Fitting an antibody to a mixed greasy and charged patch on a T9SS C-terminal domain

The T9SS C-terminal target domain-containing protein from Flavobacteriales poses a mixed chemical problem. Its site sets aromatic and aliphatic side chains beside acids, a lysine and several asparagines, so a binder must bury grease without leaving charges unanswered. Domains of this kind typically mark proteins for export through the type IX secretion system.

Target sequence: MFCRVDLSIYPNPVFEFLHVSVSNDVIGESYQIVNQLGQVVLTGKIDNKNLILDLANIEKGIYILEVQTVKKELFKIL

Starting antibody, heavy chain (HC) and light chain (LC): VH: QVKLVQSGAEVKKPGASVKVSCKASGYAFTSLMLAWVRQAPGQGLEWIGEIRISKDKTNYAQKFQGRATMTADTSTSTVYMELSSLRSEDTAVYYCARVNKSRLNYDVWGQGTTVTVSS VL: DIQMTQSPSSLSASVGDRVTITCQASQDISDLLNWYQQKPGKAPKLLIYYGDDLQSGVPSRFSGSGSGTDYTFTISSLQPEDIATYYCQQHVSDRRTFGGGTKVEIK

Backbone model:
């Protein structure tokens, strides 16, 4: 049995608001944003197929969005 | 609940400036992000810009860059939008609105401020 | 800036009719679209966000659909209180833009 998890983010690079689109059964799961040192800088819950993350207080740089331990997206904050 | 109360009607001559105020109550002012939208008589909604108060960060539509200036006064919980070098086509109702940062929509609106530009 | 082309610019329909309004973006906006209602003399009111999610307290006769660049707003059974102008708005860009509006009238 196969479970497909779709995760997309935009824009990349991003200024303030990162738009996250998910499908199927990740609604209700947690996400985290991790910096290049492996430090978690933001966490939360996925409560809709469309999620908007406010990044205004996060420093510029390269980050990874992680949803469950199996889905990751690399992005850059300007 | 956030409430947005705007200043009263203005009549201006071409070439002047106008400064419209938007007072926010019912929430921590510095956590707000507000937008300005105008509507000329018989016309549609036109986006002017947004301000993130905690960062004093502004973003304007290209058309208004250099003419519109938004500022915030934390002591009075008020945001101002100033439009300079007024022309007759700037005659409009000017609205402020709260940006819902989780959904990027405008879920609370001020009552509008009528600005009339005539000779 | 992203252009939003809304059609029709106006329409007239009878009570109980199905009303459909379209909004086309100049580029993919990935469902990041709001629909607002503005009654004469009033500030706009949010009806729909994320293209198809109904704002709390909004009657179920209002709905949204679409994807990519093409979006549709529907009133399944027009009521007299639905006389208003309806606007789409994209929020994928930092510089939000509105459609030109659709004025809905009864008969």
């Amino acid at each position: 049995m196969f479970c497909r998890v779709d995760l997309s983010i935009y824009p990349n690079p991003v200024f303030e608001f990162l738009h996250v689109s998910v499908s199927n059964d990740v609604i209700g799961e947690s996400y985290q944003i991790v910096n290049q040192l492996g430090q978690v800088v933001l966490t939360g819950k996925i409560d809709n197929k469309n999620l908007i993350l406010d990044l205004a207080n996060i420093e510029k740089g390269i980050y990874i969005l992680e949803v469950q331990t199996v889905k990751k997206e690399l992005f850059k904050i300007l | 609940q956030v409430k947005l109360v705007q200043s009263g009607a203005e009549v201006k001559k071409p070439g002047a400036s106008v400064k419209v105020s938007c007072k926010a109550s019912g929430y921590a002012f510095t956590s707000l992000m507000l937008a300005w939208v105008r509507q000329a008589p018989g016309q549609g909604l036109e986006w002017i810009g947004e301000i993130r108060i905690s960062k004093d960060k502004t973003n304007y539509a290209q058309k208004f860059q250099g003419r519109a200036t938004m500022t915030a006064d934390t002591s009075t919980s008020t945001v101002y939008m100033e439009l300079s070098s007024l022309r007759s086509e700037d005659t409009a109702v000017y609205y402020c609105a709260r940006v819902n940062k989780s959904r990027l929509n405008y879920d609370v609106w001020g009552q509008g401020t009528t600005v009339t530009v005539s000779s | 800036d992203i252009q939003m082309t809304q059609s029709p610019s106006s329409l007239s329909a009878s009570v109980g009719d199905r009303v459909t309004i379209t909004c086309q973006a100049s580029q993919d906006i990935s469902d990041l679209l709001n629909w607002y209602q503005q009654k004469p003399g009033k500030a706009p009111k949010l009806l729909i966000y994320y293209g198809d999610d109904l704002q709390s307290g909004v009657p179920s006769r209002f709905s949204g659909s679409g994807s990519g660049t093409d979006y549709t707003f529907t009133i399944s059974s027009l009521q007299p209180e639905d006389i208003a102008t309806y606007y789409c708005q994209q929020h994928v860009s930092d510089r939000r833009t509105f459609g030109g509006g659709t004025k809905v009238e009864i008969k």

Numbering runs sequentially along each chain. In the starting model, HC Met33, Lys101 and Leu104 cover target Phe17, and Leu104 also reaches Ile52. HC Arg52 pairs with target Glu16 and Asp54, and HC Lys57 with Glu16. On the other side, LC Tyr50 lies over Asn48, Asn50 and Ile52, LC Asp52 pairs with Lys49, and LC Leu32 covers His19. Computation alone decides whether each mutation is said to strengthen, weaken or maintain binding, and the structures are models too; nothing here is measured.

Step 1 combines HC Lys101Leu, in CDR-H3, with LC Ser30Glu, in CDR-L1. Lys101 lies against target Phe17, while Ser30 only grazes Tyr10 and Asn50. The pair is predicted to impair binding severely, and the running best stays the starting design. The model finds no reliable placement, so new contacts cannot be read. Both mutations shift charge in the negative direction, which may suit this partly acidic site poorly.

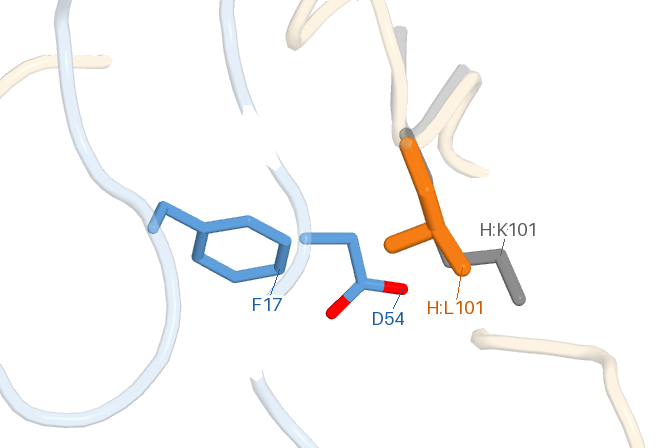
HC Lys101Leu near target Phe17 and Asp54, with the old side chain gray, the new one orange and the target blue. Here and below, any dashes link polar atoms that lie close in one sampled model; only those that persist from model to model count as bonds in the text.

Step 2 joins HC Asn100Thr, in CDR-H3, to LC Asp53Asn, in CDR-L2. Asn100 has no steady target contact; Asp53 hydrogen-bonds to target Asn48. The modelled interface deteriorates badly, and the starting design is kept. Again no trustworthy pose emerges, so the contacts explain nothing and the two mutations cannot be told apart.

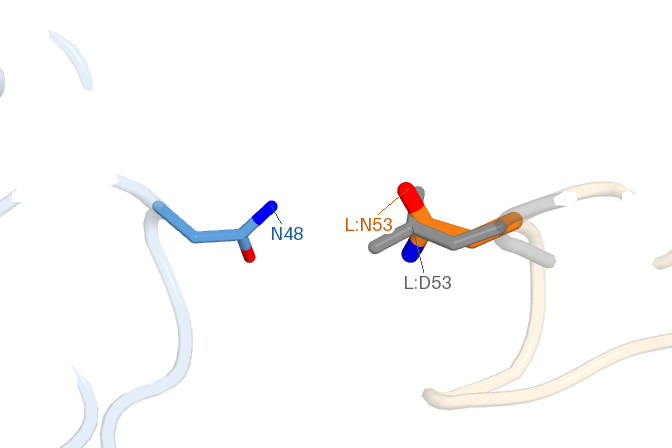
LC Asp53Asn beside target Asn48.

Step 3 tries LC Asp53His with LC Arg96His, in CDR-L3. Asp53 holds its hydrogen bond to target Asn48, and Arg96 makes slight contact with Phe17. This pair scores far below the running best, which is unchanged. With no dependable pose, the cause stays open, though a bulkier ring replacing a small acid may be hard to fit.

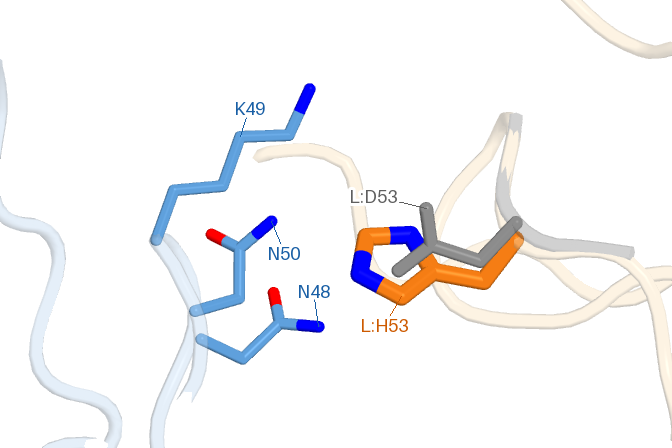
LC Asp53His laid onto the earlier design's pose, near target Asn48, Lys49 and Asn50.

Step 4 pairs LC Ser30Arg with LC Val92Leu, in CDR-L3. Ser30 only skims target Tyr10 and Asn50, whereas Val92 already rests on Tyr10. The double mutant is expected to be a stronger binder and becomes the running best. Arg30 now lies against Tyr10, and Leu92 keeps its place there. Larger side chains probably cover the aromatic ring more fully, but the gain belongs to the pair.

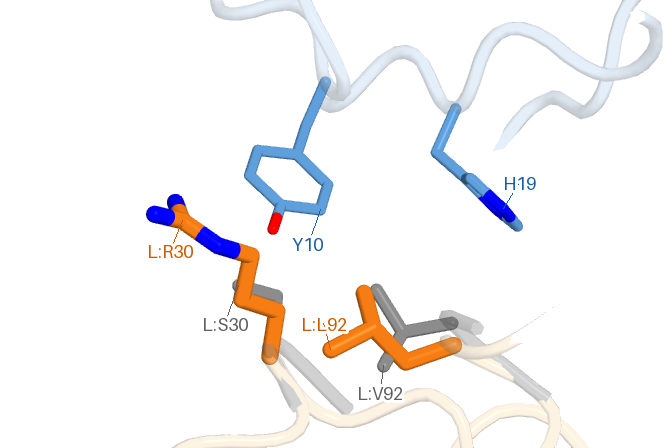
LC Ser30Arg and Val92Leu around target Tyr10 and His19.

Step 5 brings together HC Ser102Gly, in CDR-H3, and LC Asp52Tyr, in CDR-L2. Ser102 lightly touches target Ile52; Asp52 forms a salt bridge with Lys49. The result is expected to be a weaker binder, so it is dropped. Gly102 still grazes Ile52, but Tyr52 has no steady contact. HC Lys57 and Asn59 gain contact with Phe15, and the backbone of LC His91 hydrogen-bonds to His19, yet these do not compensate. Leaving Lys49 without its acidic partner is a likely cost.

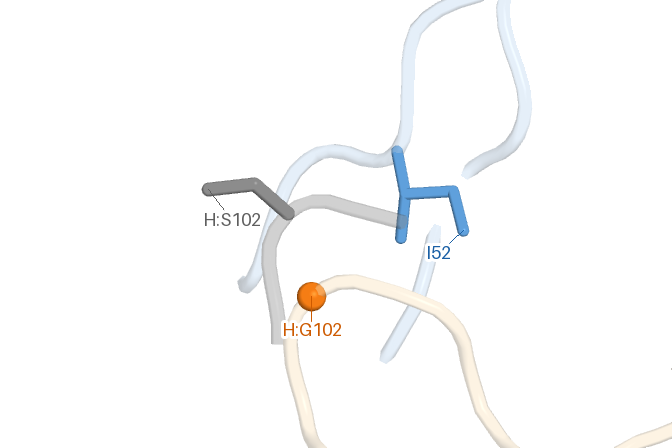
HC Ser102Gly near target Ile52.

Step 6 makes HC Lys101Gly + Leu104Met, both in CDR-H3. Lys101 covers target Phe17, and Leu104 covers Phe17 and Ile52. Binding is predicted to be much impaired, and the design from step 4 remains in place. No pose can be trusted here. Glycine has no side chain to lay against Phe17, which may account for part of the loss; methionine's share is unknown.

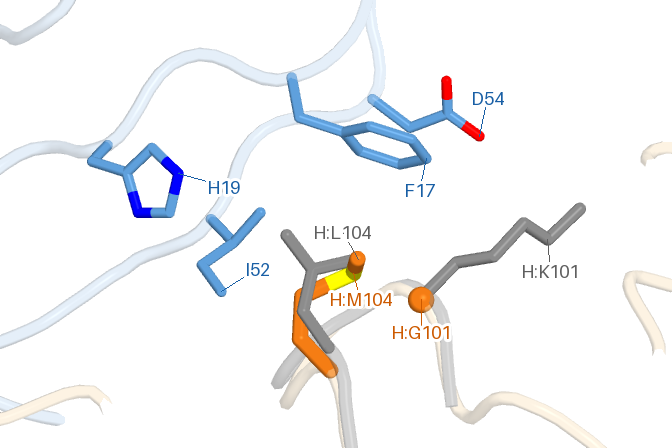
HC Lys101Gly and Leu104Met among target Phe17, His19, Ile52 and Asp54.

Step 7 sets HC Arg52Met, in CDR-H2, beside LC Tyr50Thr, in CDR-L2. Arg52 bridges target Glu16 and Asp54 and touches Ala56; Tyr50 covers Asn48, Asn50 and Ile52. The modelled interface falls far below the running best, which stands. The pose is unreliable, but methionine cannot pair with two acids and threonine offers much less surface than tyrosine, so either change could contribute.

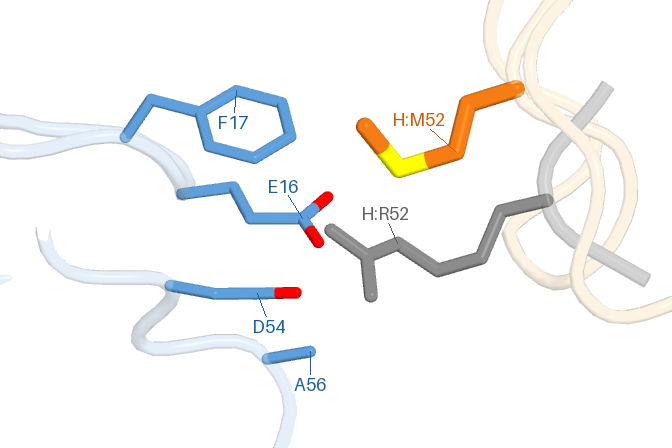
HC Arg52Met facing target Glu16, Phe17, Asp54 and Ala56.

Step 8 tests LC Arg30Lys + Asp53Thr. Arg30 lies on target Tyr10, and Asp53 hydrogen-bonds to Asn48. Predicted affinity is essentially unchanged, and the running best is retained. Lys30 still covers Tyr10 and Thr53 still bonds to Asn48. Preserved positive charge at 30 and preserved polarity at 53 fit that result.

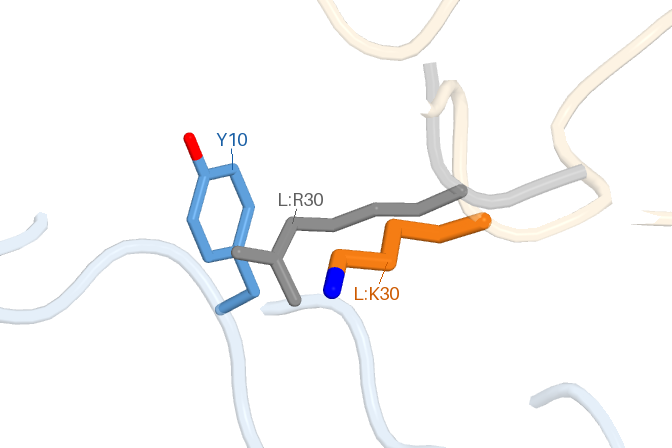
LC Arg30Lys against target Tyr10.

Step 9 combines HC Arg52Leu with HC Lys101Leu. Arg52 holds its salt bridges to target Glu16 and Asp54 and its contact with Ala56, while Lys101 lies on Phe17. The double mutant is expected to reduce affinity greatly and is not carried forward. No confident placement is available; the likely problem is the removal of two positive charges close to target acids.

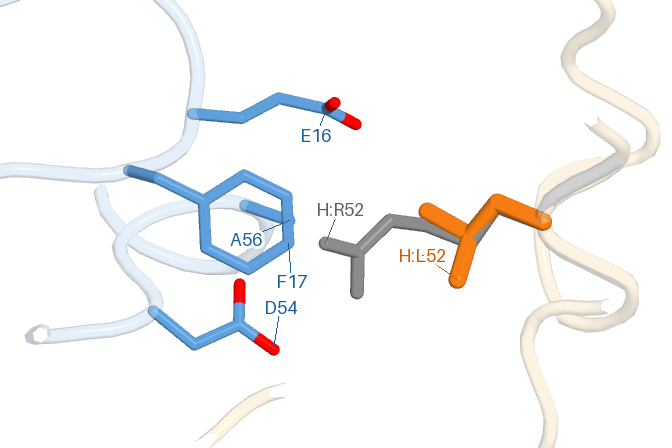
HC Arg52Leu laid onto the earlier design's pose, near target Glu16, Phe17, Asp54 and Ala56.

Step 10 introduces HC Arg52Tyr + Ser102Arg. Arg52 has the same acidic partners and Ala56 contact, and Ser102 only brushes target Ile52. The computed result is far worse, leaving the running best as it was. The new contacts cannot be read with confidence. Tyrosine lacks arginine's charge, and the arginine added at 102 evidently does not make up for it.

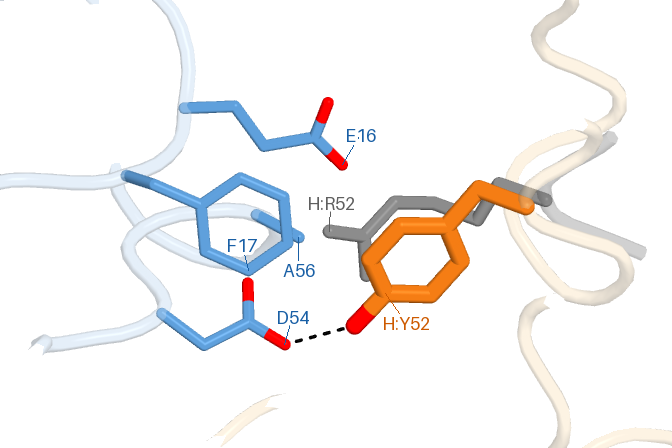
HC Arg52Tyr near target Glu16, Phe17, Asp54 and Ala56.

Step 11 pairs HC Ser54Asp, in CDR-H2, with LC Asp53Asn. Ser54 has no steady target contact; Asp53 hydrogen-bonds to target Asn48. Together they are predicted to improve binding, and this design is the new running best. Asp54 of the HC still touches nothing steadily, and Asn53 keeps the bond to Asn48. Meanwhile HC Arg52 loses its contact with Ala56 and Lys57 its packing against Glu16, so the contacts do not explain the gain.

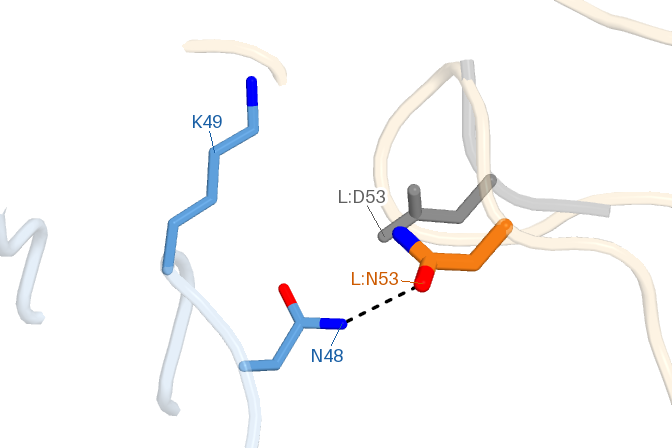
LC Asp53Asn near target Asn48 and Lys49.

Step 12 joins HC Arg103Lys, in CDR-H3, to LC Arg30Glu. Arg103 lightly touches target Ile52, and Arg30 lies on Tyr10. The combination scores far below the running best and is set aside. Both replacements keep those same contacts, so packing alone is not the answer. The reversal of charge at LC 30 is the more drastic change and the likelier culprit.

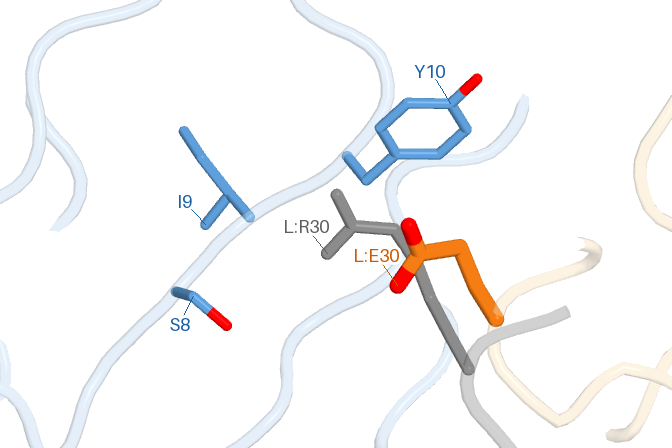
LC Arg30Glu beside target Ser8, Ile9 and Tyr10.

Step 13 takes HC Arg103Lys again, now with LC Tyr50Phe. Arg103 grazes target Ile52; Tyr50 covers Asn48, Asn50 and Ile52. The modelled interface improves, and the pair is carried forward as the running best. Lys103 keeps its light touch, while Phe50 stays on Asn50 and Ile52 but leaves Asn48. Phenylalanine keeps the aromatic ring and sheds a polar group, which plausibly suits Ile52, though the two mutations are not separated.

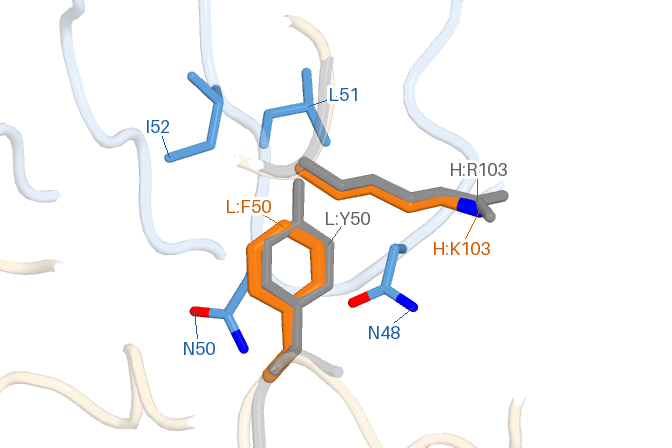
HC Arg103Lys and LC Tyr50Phe around target Asn48, Asn50, Leu51 and Ile52.

Step 14 places aromatic rings at two sites, HC Lys101Phe and LC Leu92Tyr. Lys101 covers target Phe17, and Leu92 covers Tyr10. Binding is predicted to be strongly impaired, so neither is kept. Both new rings hold the old contacts, and HC Arg52 gains packing on Glu16, but LC Arg30 loses its hydrogen bond to and packing on His19. That loss, or the missing charge at HC 101, may be responsible.

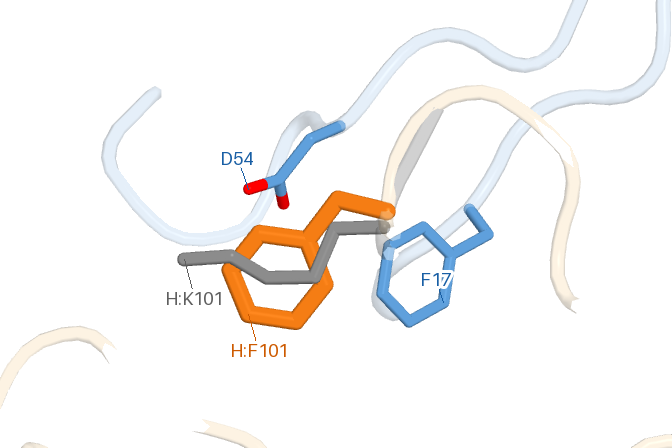
HC Lys101Phe near target Phe17 and Asp54.

Step 15 combines HC Arg52Tyr with LC Arg30His. Arg52 pairs with target Glu16 and Asp54; Arg30 hydrogen-bonds to Ser8 and His19 and lies on Tyr10 and His19. The result is expected to be a far weaker binder, and the running best holds. Tyr52 packs on Glu16 and Phe17 without any salt bridge, His30 keeps only Tyr10, and LC Leu92 loses its contact with Tyr10. Lost charge pairing is the simplest reading.

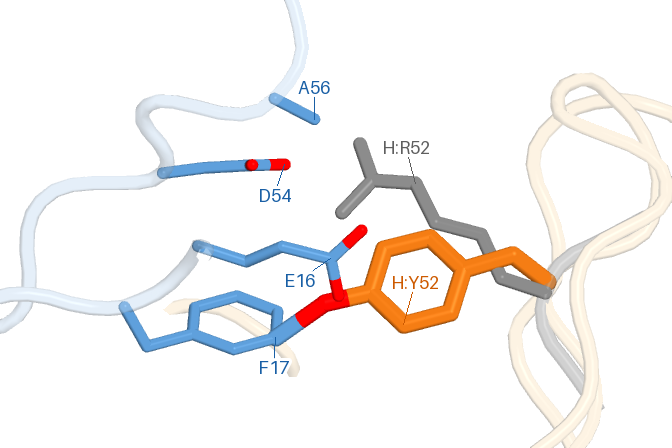
HC Arg52Tyr among target Glu16, Phe17, Asp54 and Ala56.

The overall best is therefore the design from step 13, predicted to bind far better than the start. It carries HC Ser54Asp + Arg103Lys and LC Ser30Arg + Tyr50Phe + Asp53Asn + Val92Leu.

Final antibody, HC and LC: VH: QVKLVQSGAEVKKPGASVKVSCKASGYAFTSLMLAWVRQAPGQGLEWIGEIRIDKDKTNYAQKFQGRATMTADTSTSTVYMELSSLRSEDTAVYYCARVNKSKLNYDVWGQGTTVTVSS VL: DIQMTQSPSSLSASVGDRVTITCQASQDIRDLLNWYQQKPGKAPKLLIYFGDNLQSGVPSRFSGSGSGTDYTFTISSLQPEDIATYYCQQHLSDRRTFGGGTKVEIK

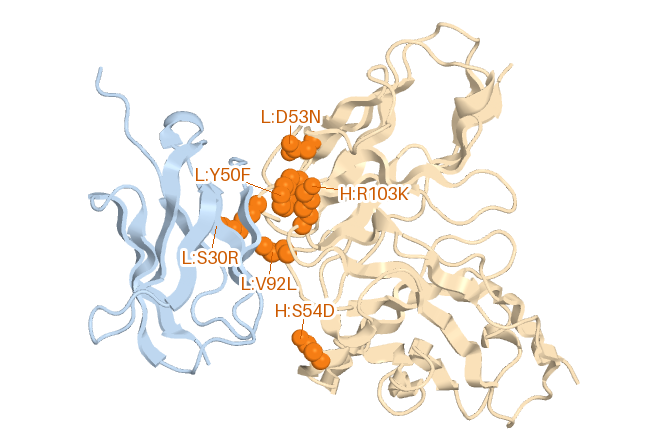
The whole final complex, with the target pale blue, the binder pale orange and the side chains that differ from the start as orange spheres.

What the predictions favor is a binder that matches charge at the edges and covers grease between them. HC 52 appears to need arginine for target Glu16 and Asp54: methionine, leucine and tyrosine all accompany large losses, though always with a second mutation. HC 101 seems to want lysine over Phe17, since leucine, glycine and phenylalanine all fare badly in combination, even when packing survives. HC Leu104 covers Phe17 and Ile52 and is best left alone, on thinner evidence.

In the LC, position 30 favors a long, positive side chain beside Tyr10 and His19; lysine does about as well as arginine, while glutamate and histidine sit in much weaker pairs. Position 50 favors a flat aromatic ring over Ile52, and position 92 a medium aliphatic one over Tyr10. An acid at 52 answers Lys49. Position 53 tolerates small polar residues, but its asparagine appears in both a poor pair and a good one, so partners matter. Above all, avoid trading the charged contacts for grease: a side chain can keep touching its neighbor while the predicted binding collapses.